An aspartate on one of the target's helices anchors the site, within reach of more than one loop of the antibody. The target is an Activator of Hsp90 ATPase homologue 1/2-like C-terminal domain-containing protein from Actinomycetota, and the binder is an antibody Fv. Every structure and outcome here is a computational prediction, with no assay behind it.

Target sequence: MGEVPADEVVVTSVVALPVERAFSAFTDGIDRWWQRAPGRNRDAIVQFESDRLVAVSPVGSEVLATVSSWDPPRRLDLDWNGPHAKPGDSVVVEFDPEPRGTRVTIRHRRRGLAPEAVEAAVVGLWWGDLVSRLIDAHSSQSLRQEEKP

Starting design: VH: DVQLQESGPSLVKPSQTLSLTCSVTGDSMTRYSWSWIRKFPGNRLEYMGYVSAVGITYYNPSLKSRISITRDTSKNQYYLDLNSVTTEDTATYYCANRYLDYWGQGTLVTVSA VL: DIVLTQSPATLSVTPGNSVSLSCRASQSVEAYLHWYQQKSHESPRLLIKAIRRLESGIPSRFSGSGSGTDFTLSINSVETEDFGMYFCQQDSNNQYTFGGGTKLEIK

Predicted complex (target, then binder):
């Protein structure tokens, strides 16, 4: 495999969890660290339901993604309809074990997305912020709170 | 469509281990996290715990010393073991997914001498 | 622990009348409050998620309301198929808890 798609934004970081727990934190635990921007879906419950990632609130439901591949604990592929999505966007999430925990890599793919474009920077900042929330939820300080059952 | 079916003994003696199986059909069980819930006489429901899509478990603290939830993905099954049972453990036991929108039919387990 | 207190324990109603079932949480559960129905000889069935979202296939005569600690399930014009047990359930924080249930029965 040696192909590097030119049309993707890549964000990577390390969470201090073994790979199975990192996958679970990303999937079963997504509600705990999902971004709640002021004025947006602050009351929404975010969870994987069936083959979809959804935000459920008292006023309705929104499909954020459809799962196109599910390979625990190493990988999931999403047809992306969430923040900053355009038609045809996909997201690949990879989980690679390493000595300090698990390297989580987000690849947001869009045909024609030039690396220097403003849109690429917006997508990268959004995923970067989101991944930092996952990391912070599993810092030593966050260990005072257990994940939901 | 995902379907869940509990199986196991209907009668267990005190101090023994209660062991139940949930068979999952209609999808791979690795797509979901799976729970056990029980309903006591008098209609009180208690969440017992779950096993995640990757095999990580979470248990109700009131049961933590006695409960074990395991799975066998090759059989598409997950299991409940509850140790050292007493008559207070008599209940209908349900398997369900983590978000409790798919439920099995339930199986009554009576604990008596 | 978050305790959910449902009232009344039993509610007798003539079909065609409307009813409200109460669920009170010992502390705020935000939007993490859900309602289940369990008819005789059946498993629990999710009716309403996140206070107010009706699940697919649930009749529009069911509705949910409330916020924080006080929640209500309303059934407008109860039908004979509606009799059974109703439970609230919360999954905020690290544990799932259920209310004690309300039995809805024919008067």
């Amino acid at each position: 495999m040696g192909e590097v798609p030119a049309d993707e934004v890549v964000v990577t970081s390390v969470v201090a969890l073994p790979v199975e727990r990192a996958f679970s934190a990303f999937t079963d635990g997504i509600d705990r660290w999902w971004q709640r921007a002021p004025g947006r879906n602050r009351d929404a419950i975010v969870q994987f339901e069936s083959d979809r990632l959804v935000a459920v609130s008292p006023v309705g439901s929104e499909v954020l993604a459809t799962v196109s591949s599910w390979d625990p604990p190493r990988r999931l592929d999403l047809d992306w309809n969430g923040p900053h999505a355009k038609p045809g966007d996909s997201v690949v999430v990879e989980f690679d074990p390493e000595p300090r925990g698990t390297r989580v890599t987000i690849r947001h793919r869009r045909r024609g997305l030039a690396p220097e474009a403003v849109e690429a920077a917006v997508v990268g900042l959004w995923w970067g912020d989101l991944v930092s929330r996952l990391i912070d939820a599993h810092s030593s300080q966050s260990l005072r709170q257990e994940e939901k059952p | 469509d995902v379907q869940l079916q509990e199986s196991g003994p209907s009668l267990v003696k005190p101090s023994q281990t209660l062991s139940l199986t949930c068979s999952v059909t209609g999808d791979s069980m690795t797509r979901y996290s799976w729970s056990w819930i029980r309903k006591f006489p008098g209609n009180r429901l208690e969440y017992m715990g779950y096993v995640s899509a990757v095999g990580i478990t979470y248990y109700n603290p009131s049961l933590k010393s006695r409960i074990s939830i395991t799975r066998d993905t090759s059989k598409n099954q997950y299991y409940l073991d509850l140790n050292s049972v007493t008559t207070e453990d008599t209940a209908t036991y349900y398997c369900a997914n983590r978000y409790l929108d798919y439920w099995g039919q339930g199986t009554l387990v009576t604990v008596s001498a | 622990d978050i305790v959910l207190t449902q009232s009344p324990a039993t509610l007798s109603v003539t079909p065609g009348n409307s009813v409200s079932l109460s669920c009170r949480a010992s502390q705020s559960v935000e939007a993490y409050l859900h309602w289940y129905q369990q008819k005789s000889h059946e498993s629990p069935r999710l009716l309403i998620k996140a206070i107010r979202r009706l699940e697919s296939g649930i009749p529009s005569r069911f509705s949910g309301s409330g916020s924080g600690t006080d929640f209500t399930l309303s059934i407008n014009s109860v039908e004979t198929e509606d009799f059974g047990m109703y439970f609230c359930q919360q999954d905020s924080n690290n544990q799932y808890t259920f209310g004690g249930g309300t039995k809805l029965e024919i008067k």

Numbering runs sequentially along each chain, and binder residues are labelled VH or VL. That aspartate, target Asp28, starts out hydrogen bonded to VH Ser33 and salt bridged to VH Arg98. VH also meets target Trp70, while VL covers the area around target Ile45 and Pro58.

## Step 1: VH 56 and VL 51

Computed for VH Ile56 to Phe with VL Ile51 to Met: much weaker binding than the starting design. In CDR-H2, Ile56 rests on target Glu20 and Arg21; in CDR-L2, Ile51 touches target Pro58. The variant has no reliable pose, so we cannot tell which replacement of a compact, branched side chain does the damage.

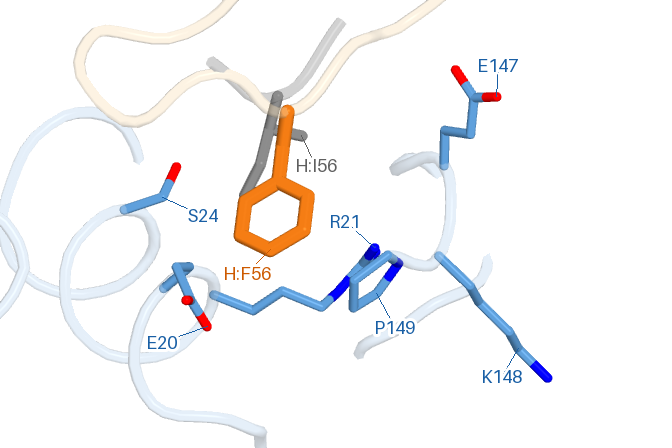
VH Ile56 to Phe near target Glu20 and Arg21, with the old side chain gray, the new one orange and target residues blue. Here and below, any dashes link polar atoms that lie close in one sampled model; some don't hold up in repeat predictions, and the text doesn't count them.

## Step 2: VH 31 and VH 50

The bottom line on VH Arg31 to His with VH Tyr50 to Asn is poorer predicted binding. Arg31, in CDR-H1, hydrogen bonds to the backbone of target Ser50 and lies against Asp51 and Trp70. The shorter histidine keeps only Trp70. In CDR-H2, Tyr50 grazes target Asp28, while asparagine makes no lasting contact. The pose shifts, and VL Ala31 leaves target Pro58. Lost reach at either position could be responsible.

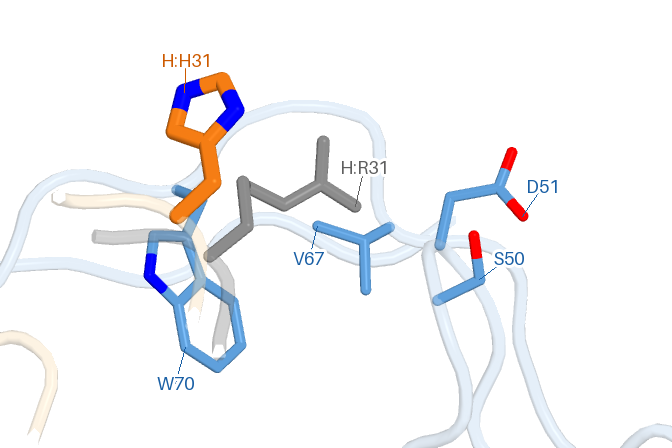
VH Arg31 to His, with target Ser50, Asp51 and Trp70.

## Step 3: VL 95

For VL Gln95 to Pro, the predicted outcome is a large loss of affinity. This CDR-L3 glutamine has no steady hold on the target, and the variant cannot be placed with confidence, so contacts offer no explanation. Proline restricts the backbone and removes its amide hydrogen, which may distort the loop.

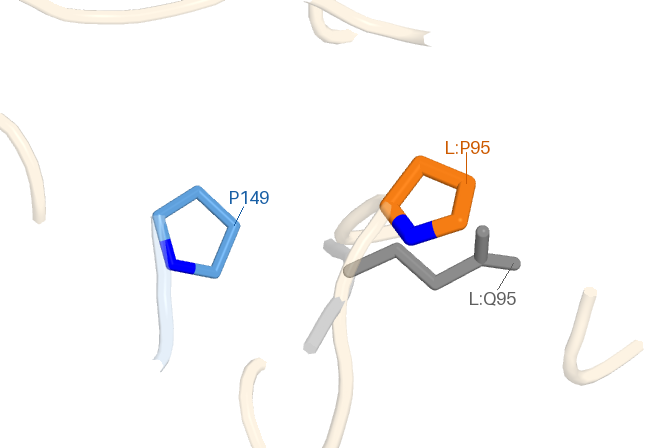
VL Gln95 to Pro, laid onto the earlier design's pose, near target Pro149.

## Step 4: VH 30

With VH Thr30 changed to Trp, the binder's hold is expected to loosen. Thr30, in CDR-H1, makes a backbone hydrogen bond with target Trp70. The tryptophan lacks that bond and leans on target Pro72. VL Glu30 gains a salt bridge to target Arg42, but VL Ala31 loses Pro58. The bulky ring probably disturbs how the Fv sits.

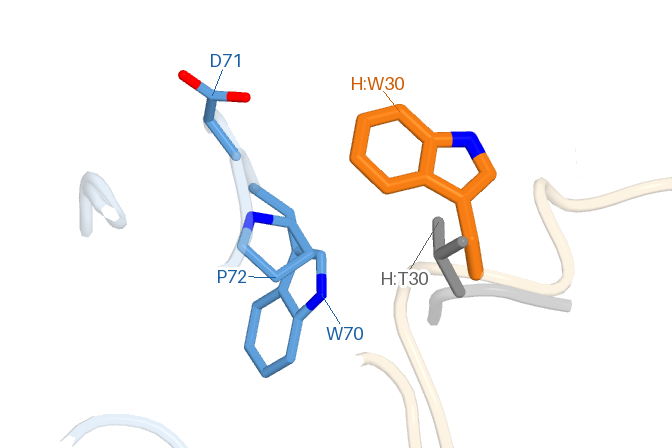
VH Thr30 to Trp, with target Trp70, Asp71 and Pro72.

## Step 5: VH 98 and VL 31

The variant combining VH Arg98 to Lys and VL Ala31 to Ile shows a large predicted gain over the starting design. In CDR-L1, alanine touches only target Pro58, whereas isoleucine also spreads over Asp43, Ala44 and Ile45. In CDR-H3, lysine stays against target Asp28, though in this model it lacks arginine's salt bridge and hydrogen bond.

Elsewhere, VL Tyr32 settles against target Arg42, and VL Arg53 trades target Glu49 and Val56 for Gly60. The added nonpolar packing from isoleucine is the likelier benefit, but neither swap is tested alone. Both are carried forward in the best design so far.

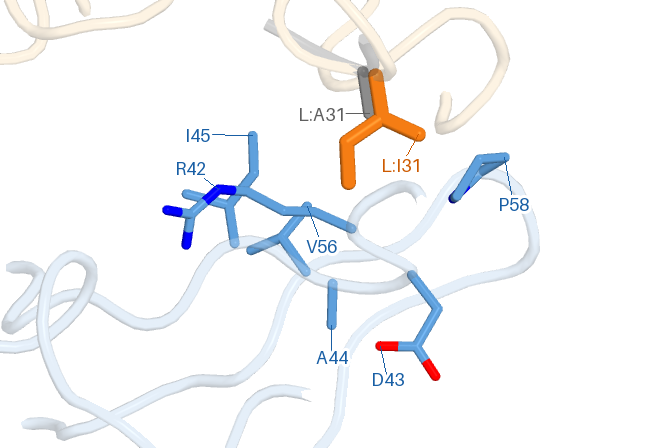
VL Ala31 to Ile, with target Asp43, Ala44, Ile45 and Pro58.

## Step 6: VH 58 and VL 32

VH Tyr58 to Trp with VL Tyr32 to Ile is computed to bind much more weakly than the best design so far. Tyr58, in CDR-H2, lies along target Glu147, Lys148 and Pro149, and tryptophan keeps no stable contact there. Tyr32, in CDR-L1, packs against target Asp31, Arg42 and Ile45 and hydrogen bonds to the first two. Isoleucine still touches Arg42 and Ile45, but has no hydroxyl for those bonds. Contacts gained elsewhere do not compensate.

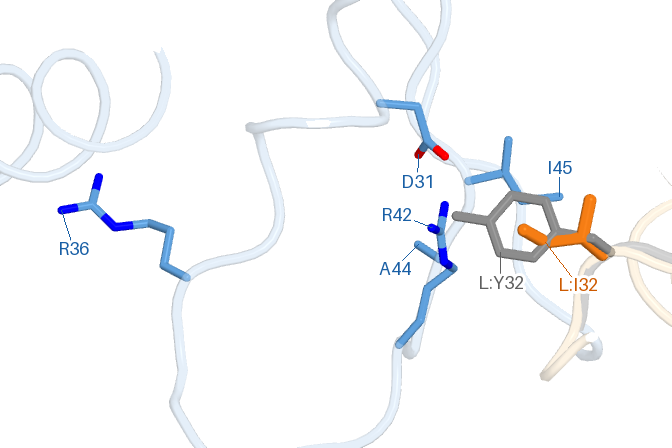
VL Tyr32 to Ile, with target Asp31, Arg42 and Ile45.

## Step 7: VL 32 and VL 52

VL Tyr32 to Glu with VL Arg52 to Tyr comes down to much poorer predicted binding. Glutamate forms a salt bridge with target Arg42, but gives up the hydrogen bond to Asp31 and brings a negative charge close to it. A neutral hydroxyl plausibly suits these oppositely charged neighbours better. In CDR-L2, tyrosine touches target Pro58 as arginine did, while VL Ile31 loses that contact. Either swap may contribute.

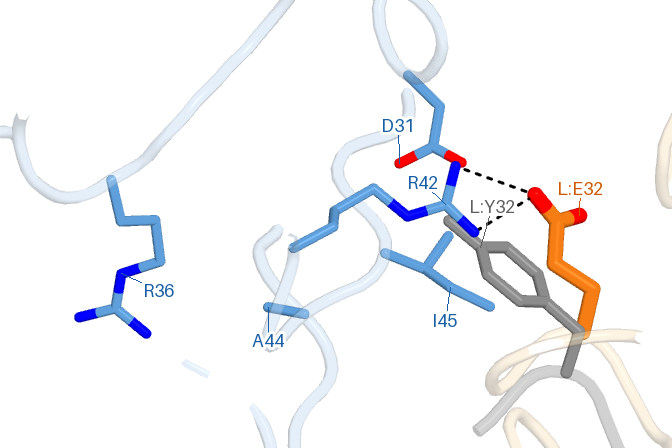
VL Tyr32 to Glu, with target Asp31, Arg36, Arg42 and Ile45.

## Step 8: VL 32 and VL 53

For VL Tyr32 to Val with VL Arg53 to Trp, the prediction is a steep drop in affinity. Arg53, in CDR-L2, touches target Gly60 and hydrogen bonds to Ser61, and no trustworthy pose shows what tryptophan would do. Valine cannot supply the side-chain hydrogen bonds of Tyr32, a possible cause that cannot be separated from the other swap.

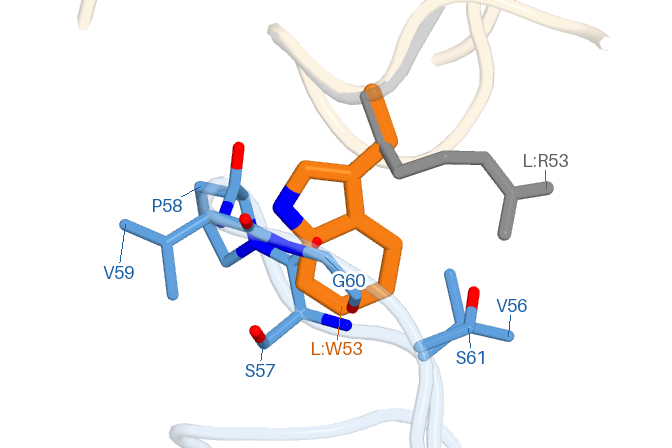
VL Arg53 to Trp, laid onto the earlier design's pose, with target Pro58, Gly60 and Ser61.

## Step 9: VL 52

Once VL Arg52 becomes Ala, the binder's hold is predicted to tighten. Alanine still touches target Pro58, and its neighbours gain contacts. VL Ile51 now meets Pro58, and VL Arg53 forms a backbone-to-backbone hydrogen bond with it and touches Val56. Removing the long side chain seems to let CDR-L2 sit closer. This swap joins the best design so far.

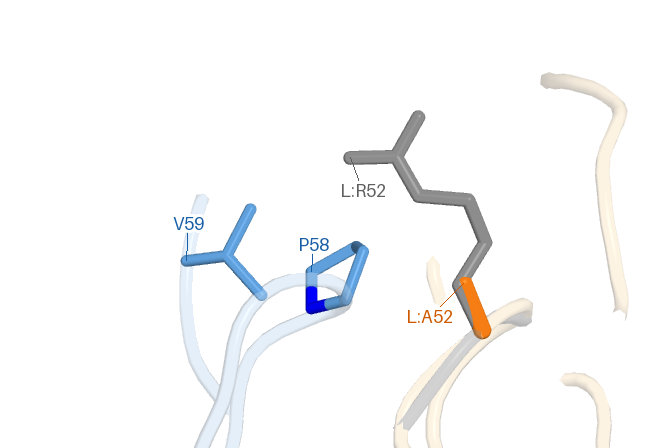
VL Arg52 to Ala, with target Pro58 and Val59.

## Step 10: VH 31 and VH 52

Binding of the variant with VH Arg31 to Tyr and VH Ser52 to Asp is modelled as a gain over the best design so far. Arg31 by now touches only target Trp70, while tyrosine's broad ring covers Asp51 too. In CDR-H2, Ser52 merely brushes target Ser24 and Asp28. Aspartate hydrogen bonds to Ser24 and presses against Asp28, despite their like charges.

VH Tyr50 also gains a hydrogen bond to target Asp28, and VH Ala53 reaches Trp70. The closer fit apparently outweighs the repulsion. Both swaps are kept, with their separate contributions unknown.

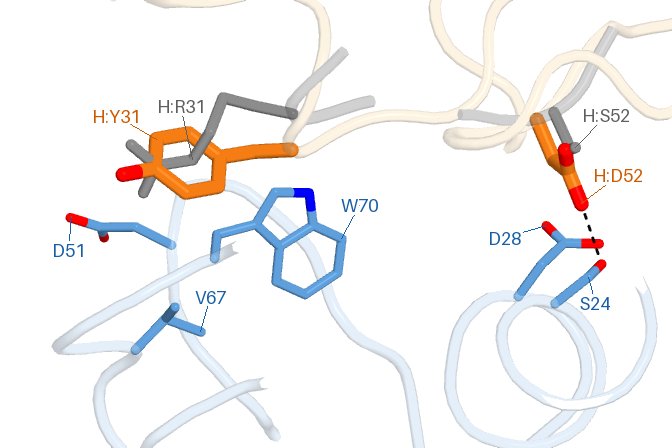
VH Arg31 to Tyr and VH Ser52 to Asp, with target Ser24, Asp28, Asp51 and Trp70.

## Step 11: VH 31 and VH 98

The calculation for VH Tyr31 to Gly with VH Lys98 to Ile gives far weaker binding. In the best design so far, Lys98 makes both a salt bridge to target Asp28 and a hydrogen bond to its backbone. An isoleucine side chain can make neither, and glycine has no ring to cover target Asp51 and Trp70. With no dependable pose, these explanations remain inferences.

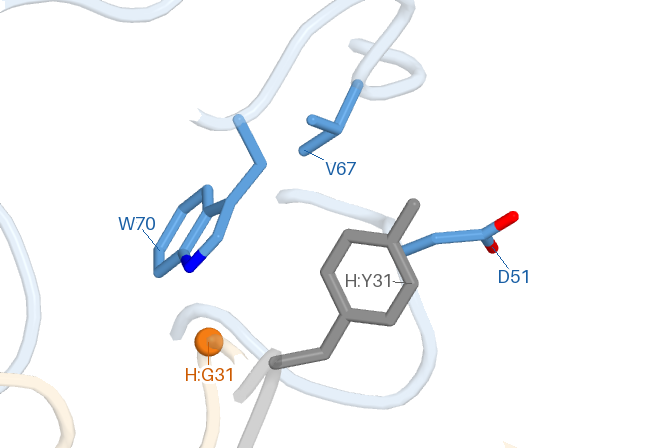
VH Tyr31 to Gly, laid onto the earlier design's pose, with target Asp51 and Trp70.

## Step 12: VH 59 and VL 52

The net result of VH Tyr59 to His with VL Ala52 to Val is poorer predicted binding. The CDR-H2 position only skims the target's tail, at Lys148 and Pro149 before and Glu147 after. Valine keeps target Pro58, but VL Ala50 loses Ser57, VL Ile51 loses Pro58, and VL Arg53 loses its backbone bond. This fits a need for a small residue at VL 52, although the histidine may share the blame.

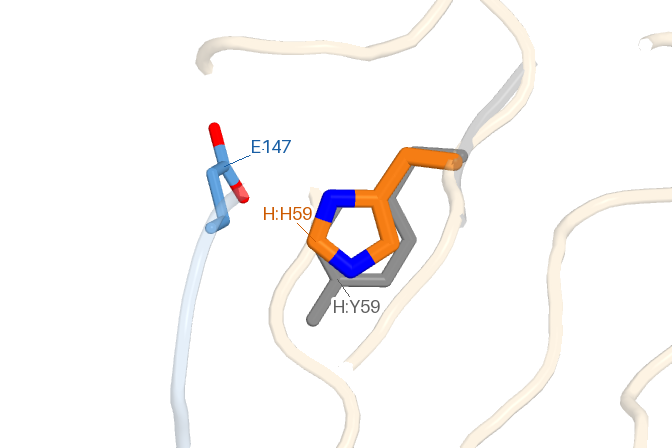
VH Tyr59 to His, with target Glu147.

## Step 13: VL 53

With VL Arg53 changed to Leu, the binder's hold is expected to stay about the same. Leucine keeps the contact with target Gly60 but loses the hydrogen bonds to Pro58 and Ser61. Those bonds may be worth little on balance, perhaps because water can replace them. The swap is not carried forward.

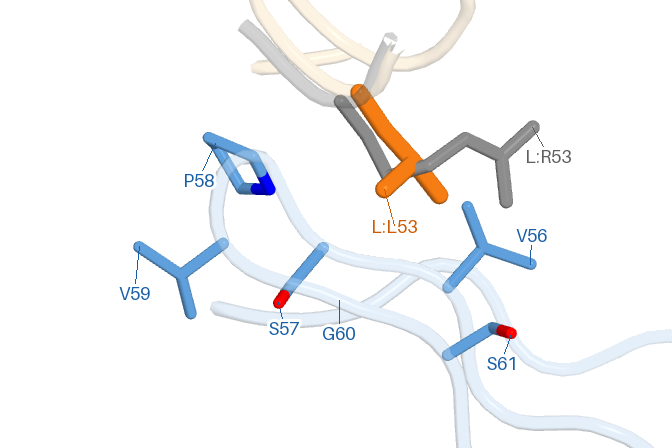
VL Arg53 to Leu, with target Pro58, Gly60 and Ser61.

## Step 14: VH 30 and VH 98

The variant with VH Thr30 to Leu and VH Lys98 to Tyr shows a large predicted loss against the best design so far. Leucine drops the backbone bond to target Trp70 and finds no steady partner. Tyrosine touches target Asp28 without lysine's salt bridge or hydrogen bond. VH Tyr50 also lets go of Asp28, and VL Glu55 comes near the like-charged target Glu49. Both swaps plausibly cost something.

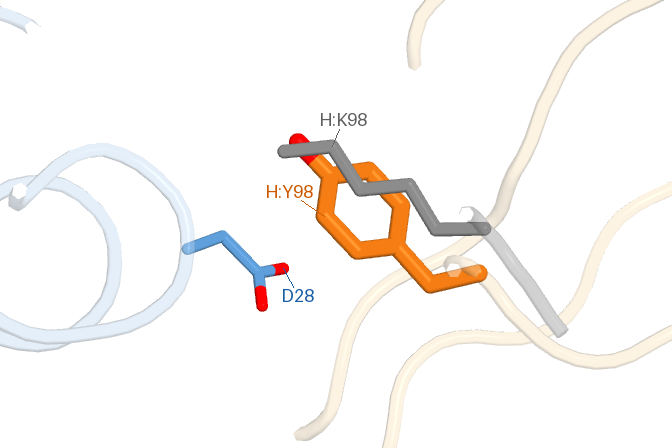
VH Lys98 to Tyr, with target Asp28.

## What this target wants

The best design overall comes from step 10, with a confidently modelled interface and much stronger predicted binding than the start. It carries VH Arg31 to Tyr, Ser52 to Asp and Arg98 to Lys, plus VL Ala31 to Ile and Arg52 to Ala.

Final design: VH: DVQLQESGPSLVKPSQTLSLTCSVTGDSMTYYSWSWIRKFPGNRLEYMGYVDAVGITYYNPSLKSRISITRDTSKNQYYLDLNSVTTEDTATYYCANKYLDYWGQGTLVTVSA VL: DIVLTQSPATLSVTPGNSVSLSCRASQSVEIYLHWYQQKSHESPRLLIKAIARLESGIPSRFSGSGSGTDFTLSINSVETEDFGMYFCQQDSNNQYTFGGGTKLEIK

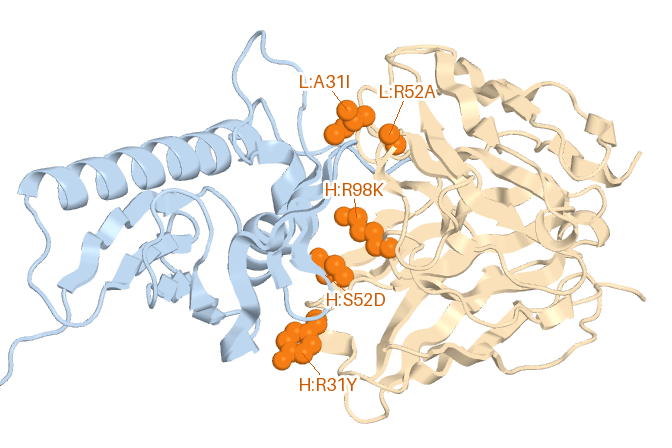
The whole final complex, with the target pale blue, the binder pale orange and side chains that differ from the start as orange spheres.

Around target Asp28, the predictions favor a positive side chain at VH 98 and hydroxyls at VH 33 and 50, with room for an aspartate at VH 52 that bonds to target Ser24. At target Trp70, they favor tyrosine at VH 31 beside the small threonine at VH 30.

In VL, they favor isoleucine at 31 to cover target Ile45 and Pro58, tyrosine at 32 to hydrogen bond with target Asp31, Arg36 and Arg42, and alanine at 52 against Pro58. VL 53 accepts arginine or leucine.

The predictions argue against proline at VL 95 and bulk at VH 30. With less certainty, because those swaps came in pairs, they also discourage enlarging VL 52, replacing VL Tyr32 and removing the positive charge at VH 98.